Biochemist: The target is the bacterial UPF0235 protein azo3464: MADWVREAADGSLTLTLHIQPGARQTGFAGLHGEAMKIRLAAPPVDGKANAALCAFLADFCEVPKSAVTLVSGETSRAKRVRVETKTPGLAGRLRALG
The starting nanobody, numbered sequentially, is: EVQLQASGGGLVQAGGSLRLSCAASGRIFGYFAMAWFRQAPGKEREFVTAINRNGDSTSYTDSVKGRFTISRDNAKNTVYLEMNSLKPEDTAVYYCATPLGPGPVEELREDDFKYWGQGTQVTVSS

Predicted starting complex, target first:
Amino acid sequence: MADWVREAADGSLTLTLHIQPGARQTGFAGLHGEAMKIRLAAPPVDGKANAALCAFLADFCEVPKSAVTLVSGETSRAKRVRVETKTPGLAGRLRALG
Amino acid sequence: EVQLQASGGGLVQAGGSLRLSCAASGRIFGYFAMAWFRQAPGKEREFVTAINRNGDSTSYTDSVKGRFTISRDNAKNTVYLEMNSLKPEDTAVYYCATPLGPGPVEELREDDFKYWGQGTQVTVSS
């Protein structure tokens, strides 16, 4: 079972993602191996794609952008992102997408 | 998983009206844009209309502008399509779909959508 959502004891989540920039629409695109694939409507330029990714996740998770940080994969399609959240049930909501 | 169910189709005379509904399961409905597509017999599925997550931005294919209205009620996890002044050319199976993202709604194509509902048949007789 792919577990792209990992919960930490402090309530933060770490998401394992596979990113497809240059898409016409931003959205979740289902599991890709052990990662969740996300299409981004952003050019395949690291700064713009990473900013679009964090903004999308902050909006979906209902947290400020500052609560979403790129942990690894700044220049890679394979990324890990941390979401700091106090929202119970968010991990389940994310897992329901894949 | 995301599940979408379109309903409200039927047989109607040209010039008539129908209201379609698309109900979604789960709490994630209100975070995503939603769209209606249709497929006439022997034709490719085509975009009809879309609405963003908040309902404040919509887009329509030219052939339905002024006749169809999309709306959403996020408290009920439902998107509606009001179809007025129906023409025989509107005969199709109508599908709802989501790109699993918030929008924008102006650049929507079939391959932007991951999750699709089962369709509802609309038949407009002359």
């Amino acid at each position: 079972m792919a577990d792209w959502v990992r919960e930490a004891a402090d309530g933060s989540l770490t998401l394992t993602l596979h990113i497809q920039p240059g898409a016409r629409q931003t959205g979740f695109a289902g599991l890709h191996g052990e990662a969740m694939k996300i299409r981004l409507a952003a050019p395949p330029v690291d700064g713009k794609a990473n900013a679009a990714l964090c903004a999308f996740l902050a909006d979906f998770c209902e947290v400020p952008k500052s609560a979403v940080t790129l942990v690894s994969g700044e220049t890679s399609r394979a990324k890990r992102v941390r979401v700091e959240t106090k929202t119970p049930g968010l991990a389940g909501r994310l897992r329901a997408l894949g | 998983e995301v599940q979408l169910q379109a309903s409200g189709g039927g047989l109607v005379q040209a010039g008539g009206s129908l209201r379609l509904s698309c109900a979604a399961s789960g709490r994630i409905f209100g975070y995503f844009a939603m769209a209606w597509f249709r497929q006439a017999p022997g034709k490719e599925r085509e975009f009809v209309t879309a609405i963003n997550r908040n309902g404040d931005s919509t887009s329509y294919t030219d052939s339905v502008k002024g006749r169809f209205t999309i709306s959403r009620d996020n408290a009920k996890n439902t998107v509606y399509l009001e179809m007025n002044s129906l023409k025989p050319e509107d005969t199709a199976v109508y599908y709802c779909a989501t790109p699993l993202g918030p929008g924008p709604v102006e650049e929507l194509r079939e391959d932007d959508f991951k999750y699709w509902g089962q369709g509802t048949q609309v038949t407009v007789s002359s």

Structural biologist: All structures and binding effects here are computed predictions, not experimental measurements.

Biochemist: What does P99->T in the binder's CDR3 do?

Structural biologist: The modelled interaction gets stronger, making this the current lead. Both residues make a backbone hydrogen bond to target R39, so the contacts don't explain the gain. Threonine may suit the loop by freeing it from proline's rigid ring.

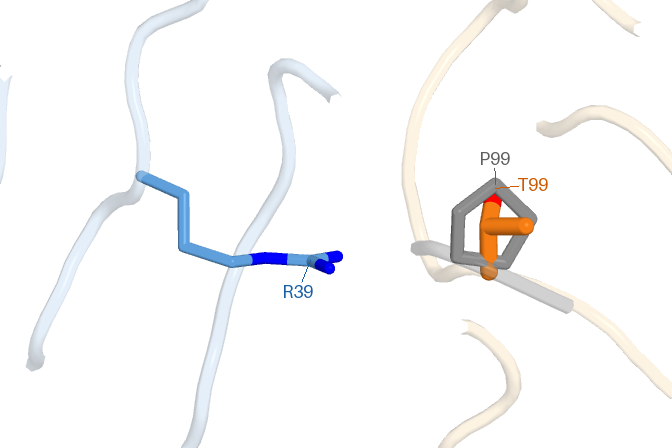
P99->T beside target R39, with the old side chain gray, the new one orange and target residues blue. Here and below, any dashes link polar atoms that lie close in one sampled model; the text goes by what most predictions agree on, which may be fewer bonds.

Biochemist: Next, Y31->F + A33->T in CDR1 + E107->D in CDR3?

Structural biologist: That is a better predicted binder, and all three carry forward. Y31 lay against target F60 and E62, hydrogen-bonding to E62. Without the hydroxyl, F31 settles against target F56, D59 and F60, plausibly a good aromatic match. Position 33 makes no steady contact either way, and 107 keeps its backbone bond to target R24. The binder's N-terminus also gains contacts with target A96 and L97. No single mutation can take the credit.

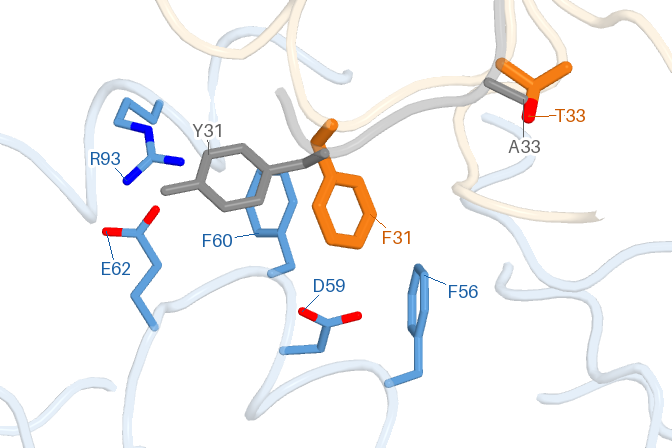
Y31->F and A33->T with target F56, D59, F60, E62 and R93.

Biochemist: And R27->M in CDR1 + P102->I in CDR3?

Structural biologist: The pair outperforms in silico and joins the current lead. R27 only grazed the target, and M27 has no steady contact. I102 keeps proline's packing against target F56 and adds a backbone hydrogen bond to target T26, perhaps using the amide hydrogen that proline lacks. Binder T33 and T99 gain hydrogen bonds to target Q25, while the N-terminal contacts go.

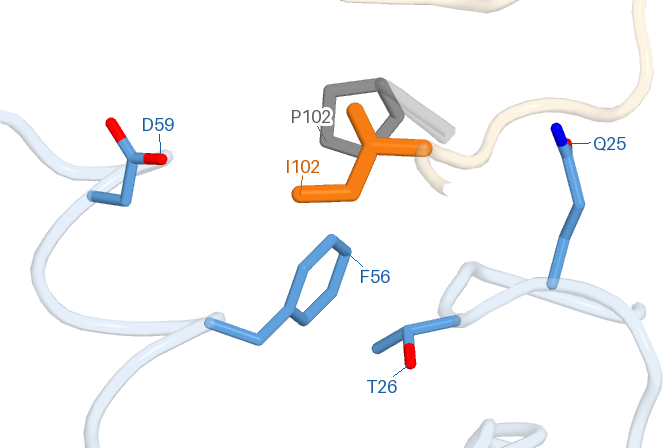
P102->I with target Q25, T26, F56 and D59.

Biochemist: What about M27->R + E106->G?

Structural biologist: The modelled interaction gets weaker, so neither stays. These CDR1 and CDR3 positions lack steady target contacts before and after, yet binder T33 and T99 lose contacts with target Q25. An indirect change in loop shape could be responsible.

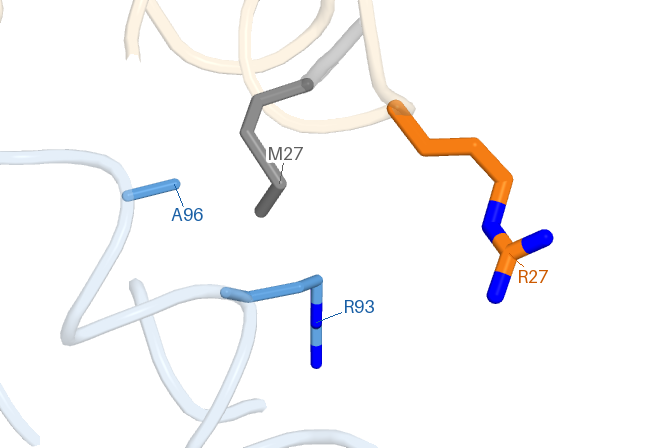
M27->R with target R93 and A96.

Biochemist: How does D111->E in CDR3 fare?

Structural biologist: Predicted binding is about the same, and the current lead keeps D111. Both acids form a salt bridge with target R24, so the extra length seems to matter little.

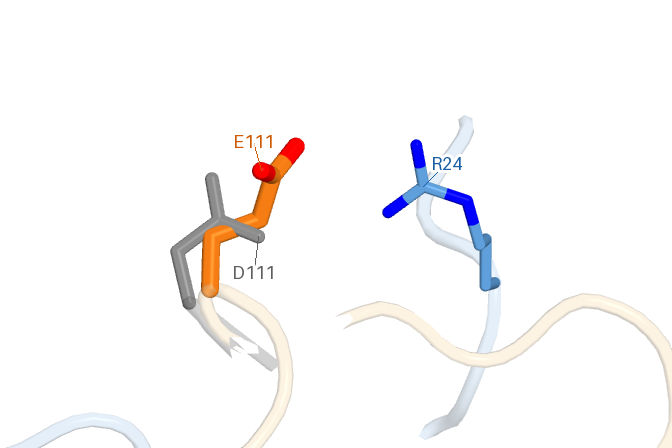
D111->E beside target R24.

Biochemist: Then T99->I + L100->N + D112->E, all in CDR3?

Structural biologist: That is a far poorer predicted binder and is dropped. I99 still touches target Q25 but loses the hydrogen bonds to it and to target R39. N100 keeps the backbone pairing with target F28 without leucine's hydrophobic packing. E112 retains the salt bridge to target R24 but not the backbone bond to R39. Binder F32 also loses contact with target F28 and L97, so the damage may be shared.

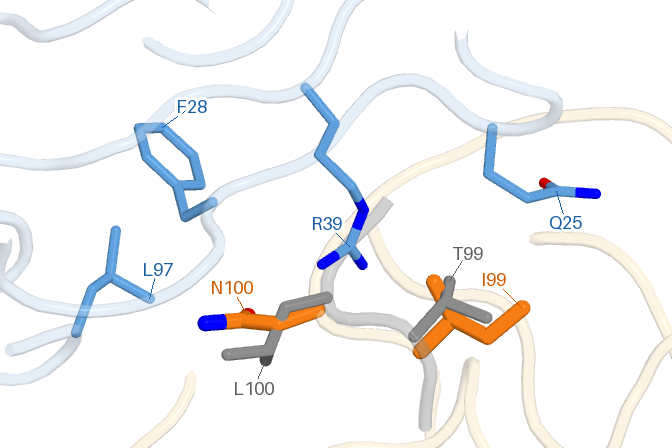
L100->N and T99->I with target Q25, F28, R39 and L97.

Biochemist: What happens with T33->A + D107->E?

Structural biologist: Restoring these starting residues underperforms badly in silico, so both are discarded. Alanine loses T33's hydrogen bond and packing with target Q25, and binder T99 loses hold of target Q25 and R39. E107 makes a backbone bond to target R24, which D107 only brushed, but that apparently cannot compensate.

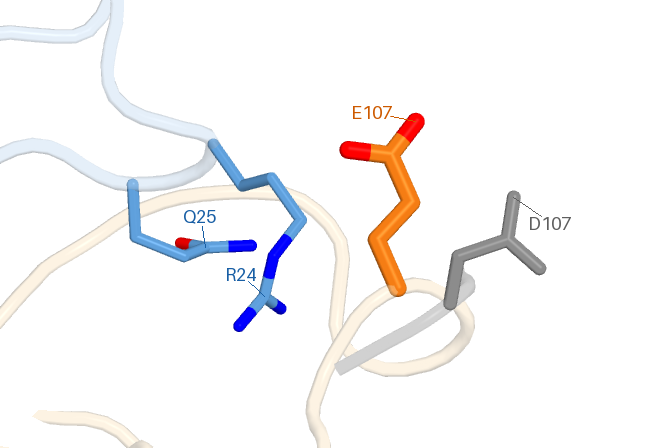
D107->E with target R24 and Q25.

Biochemist: And G101->S alone, in CDR3?

Structural biologist: The modelled interaction gets much weaker, and glycine stays. Either residue only skims target Q25, T26 and G27, but with serine, binder T33 and T99 lose their hydrogen bonds to Q25. Sitting between the two residues that pair with the target's backbone, this position may need glycine's small size or unusual backbone angles.

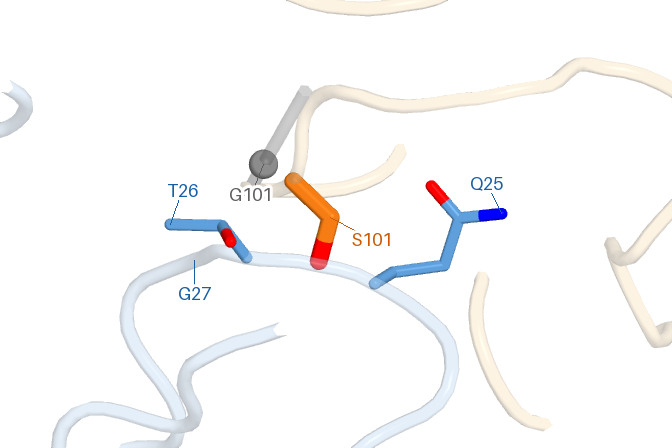
G101->S with target Q25, T26 and G27.

Biochemist: What of L100->D + G103->L in the same loop?

Structural biologist: It is rejected as a much poorer predicted binder, with no reliable placement on the target. In the current lead, L100 packs against target F28 and pairs with its backbone, while G103 makes a backbone bond to target Q25. A charge beside that ring, or bulk in place of glycine, could disrupt the fit.

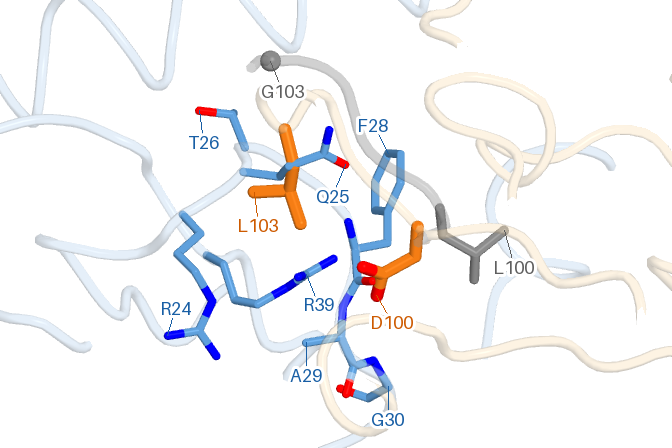
L100->D and G103->L, laid onto the earlier design's pose, with target residues including Q25, T26 and F28.

Biochemist: Next, R53->S in CDR2 + D107->I in CDR3?

Structural biologist: The pair underperforms by a wide margin in silico and is set aside. Short, neutral serine cannot replace R53's salt bridge with target D59. I107 rests against target R24 more than aspartate did, but removes a negative charge near it, and binder T99 loses its bond to target R39. Poorer charge matching is a plausible cause.

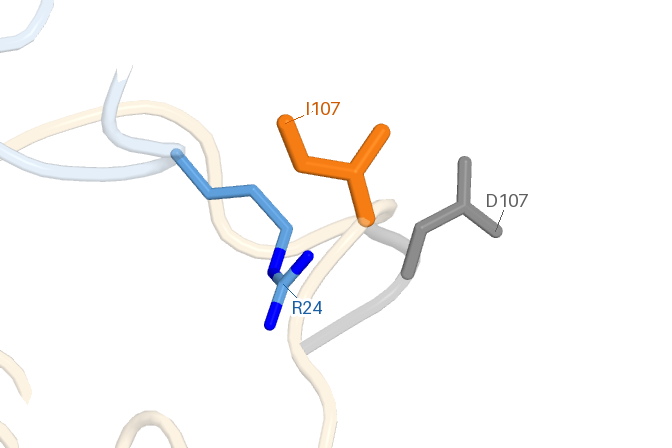
D107->I beside target R24.

Biochemist: How about F32->M + T33->S in CDR1 + P104->Q in CDR3?

Structural biologist: Predicted binding falls sharply, with no dependable pose, so the current lead stands. F32 had nestled against target F28, F60 and L97, while T33 and P104's backbone hydrogen-bonded to target Q25. Losing the ring or loosening the loop might hurt, but the effects can't be separated.

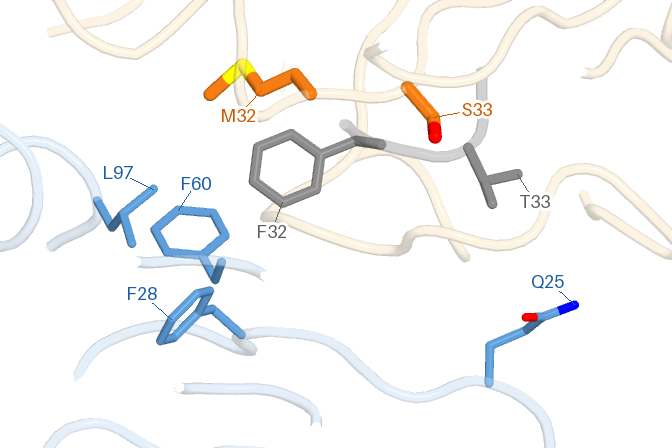
F32->M and T33->S with target Q25, F28, F60 and L97.

Biochemist: And F32->V by itself?

Structural biologist: The modelled interaction is far weaker, so F32 remains. Valine makes no steady contact where phenylalanine touched target F28, F60 and L97. Binder T99 and D112 also lose their backbone bonds to target R39, though D111 gains one. Hydrophobicity alone seems insufficient here without the ring's reach and shape.

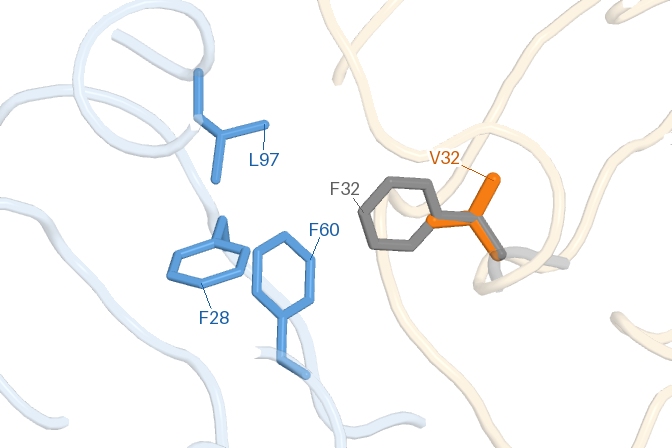
F32->V with target F28, F60 and L97.

Biochemist: What does F31->Y + P104->T + L108->I give?

Structural biologist: A far poorer predicted binder, which is not kept and has no trustworthy pose. F31 had lain against target F56, D59 and F60, while P104 and L108 in CDR3 contacted target Q25. The starting design docked with Y31, so the hydroxyl alone is an uncertain explanation.

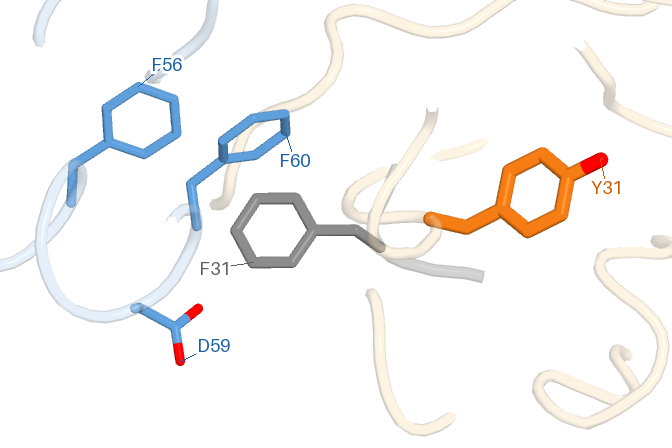
F31->Y with target F56, D59 and F60.

Biochemist: Then F31->W + F32->T + D111->Y?

Structural biologist: This underperforms heavily in silico and is abandoned, with its docking left uncertain. Tryptophan may crowd F31's site by target F56 and F60, and threonine is small and polar for F32's hydrophobic site. Tyrosine also cannot form D111's salt bridge with target R24.

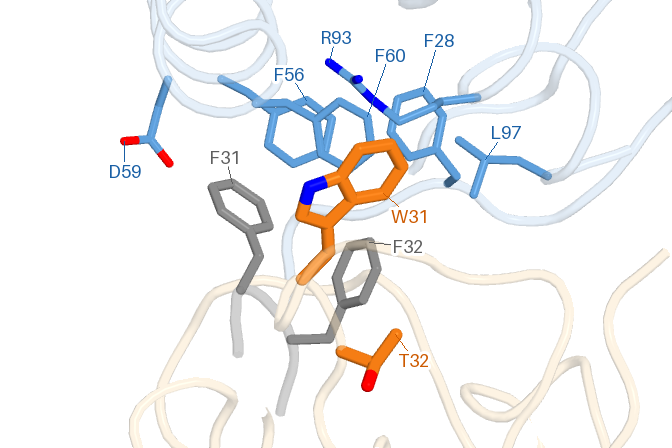
F31->W and F32->T with target F28, F56, D59, F60, R93 and L97.

Biochemist: What about G30->S in CDR1 + Y115->Q in CDR3?

Structural biologist: The modelled interaction gets stronger, and both enter the current lead. The contacts don't explain why, since neither position steadily touches the target before or after. Binder T33 and T99 even lose their hydrogen bonds to target Q25, so those bonds appear dispensable, and their loss may not account for the earlier setbacks.

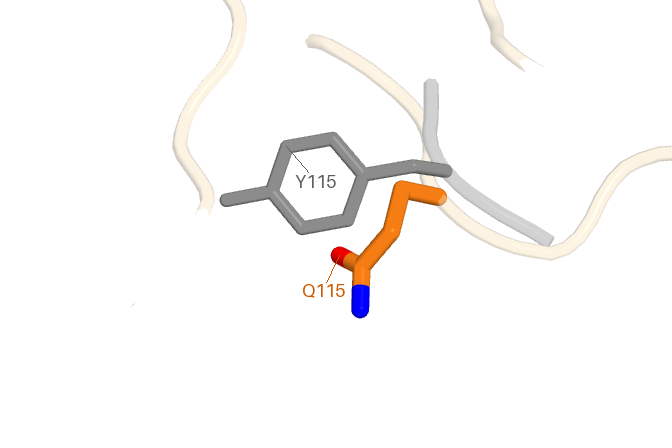
Y115->Q, with no target residue close enough to be drawn.

Biochemist: And G26->N + F31->L, both in CDR1?

Structural biologist: That is a much poorer predicted binder, lacking a convincing pose, and neither mutation stays. G26 had only glanced target A96, though its flexibility might help shape the loop. Leucine is hydrophobic but lacks the flat ring that F31 sets against target F56, D59 and F60. Either change could be responsible.

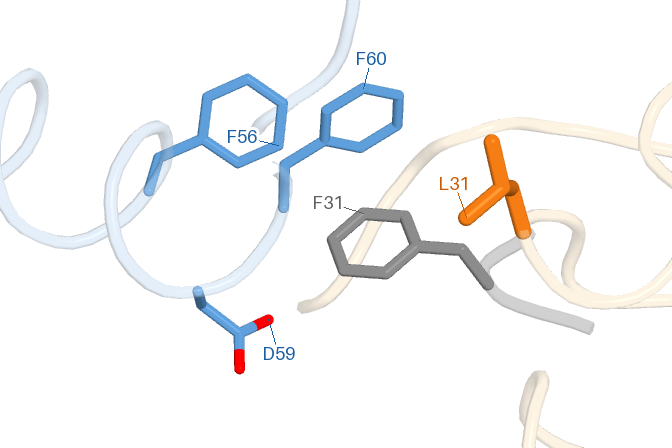
F31->L with target F56, D59 and F60.

Biochemist: How does G103->N + D112->E in CDR3 fare?

Structural biologist: The modelled interaction weakens greatly, with no credible pose, leaving the current lead unchanged. G103 was just within reach of target Q25. D112 formed a salt bridge with target R24, packed against Q25 and made a backbone bond to R39. Asparagine may strain the loop, or the longer acid may upset that arrangement.

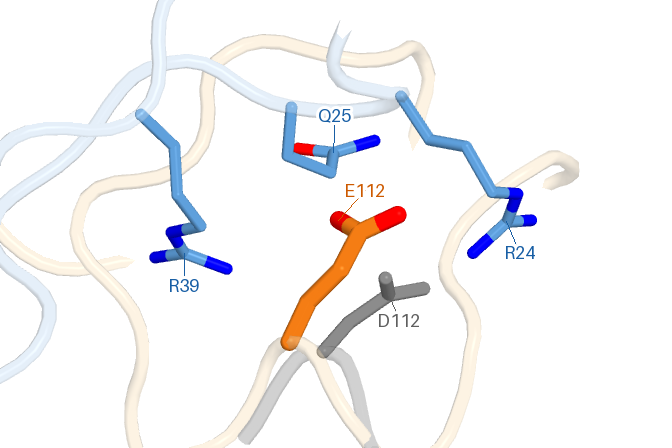
D112->E, laid onto the earlier design's pose, with target R24, Q25 and R39.

Biochemist: Which design is best overall?

Structural biologist: The one carrying R27->M + G30->S + Y31->F + A33->T + P99->T + P102->I + E107->D + Y115->Q. It is a far better predicted binder than the start, with a confidently modelled interface.

Its sequence is: EVQLQASGGGLVQAGGSLRLSCAASGMIFSFFTMAWFRQAPGKEREFVTAINRNGDSTSYTDSVKGRFTISRDNAKNTVYLEMNSLKPEDTAVYYCATTLGIGPVEDLREDDFKQWGQGTQVTVSS

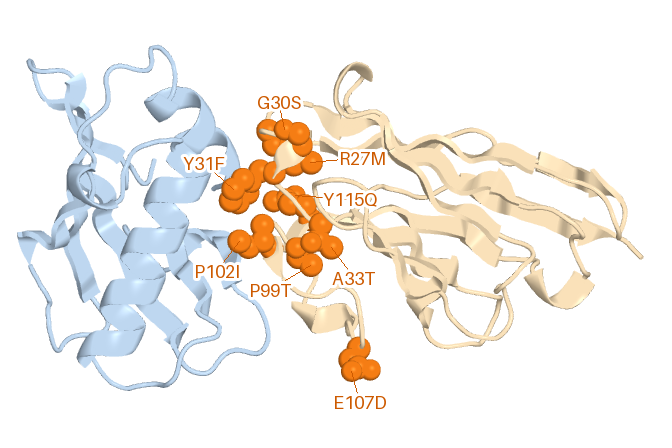
The whole final complex, with the target pale blue, the binder pale orange and side chains that differ from the start as orange spheres.

Biochemist: So what does this target want from a binder?

Structural biologist: The predictions favor hydrophobic cover for target F28, F56, F60 and L97, supplied mainly by phenylalanines at binder positions 31 and 32, leucine at 100 and isoleucine at 102. They favor a CDR3 whose backbone pairs with the target strand at T26 and F28, with threonine at 99 and glycine at 101. Around that core, they favor complementary charges: binder R53 against target D59, and acids near target R24, with aspartate at 112 and either acid at 111.

The clearest things to avoid, each tested alone, are shrinking binder F32 to valine and giving G101 a serine side chain. Polar residues at 100, replacements for F31, G103 or P104, glutamate at 112 and loss of R53 also look unfavorable in the models, though each was tried only alongside other mutations.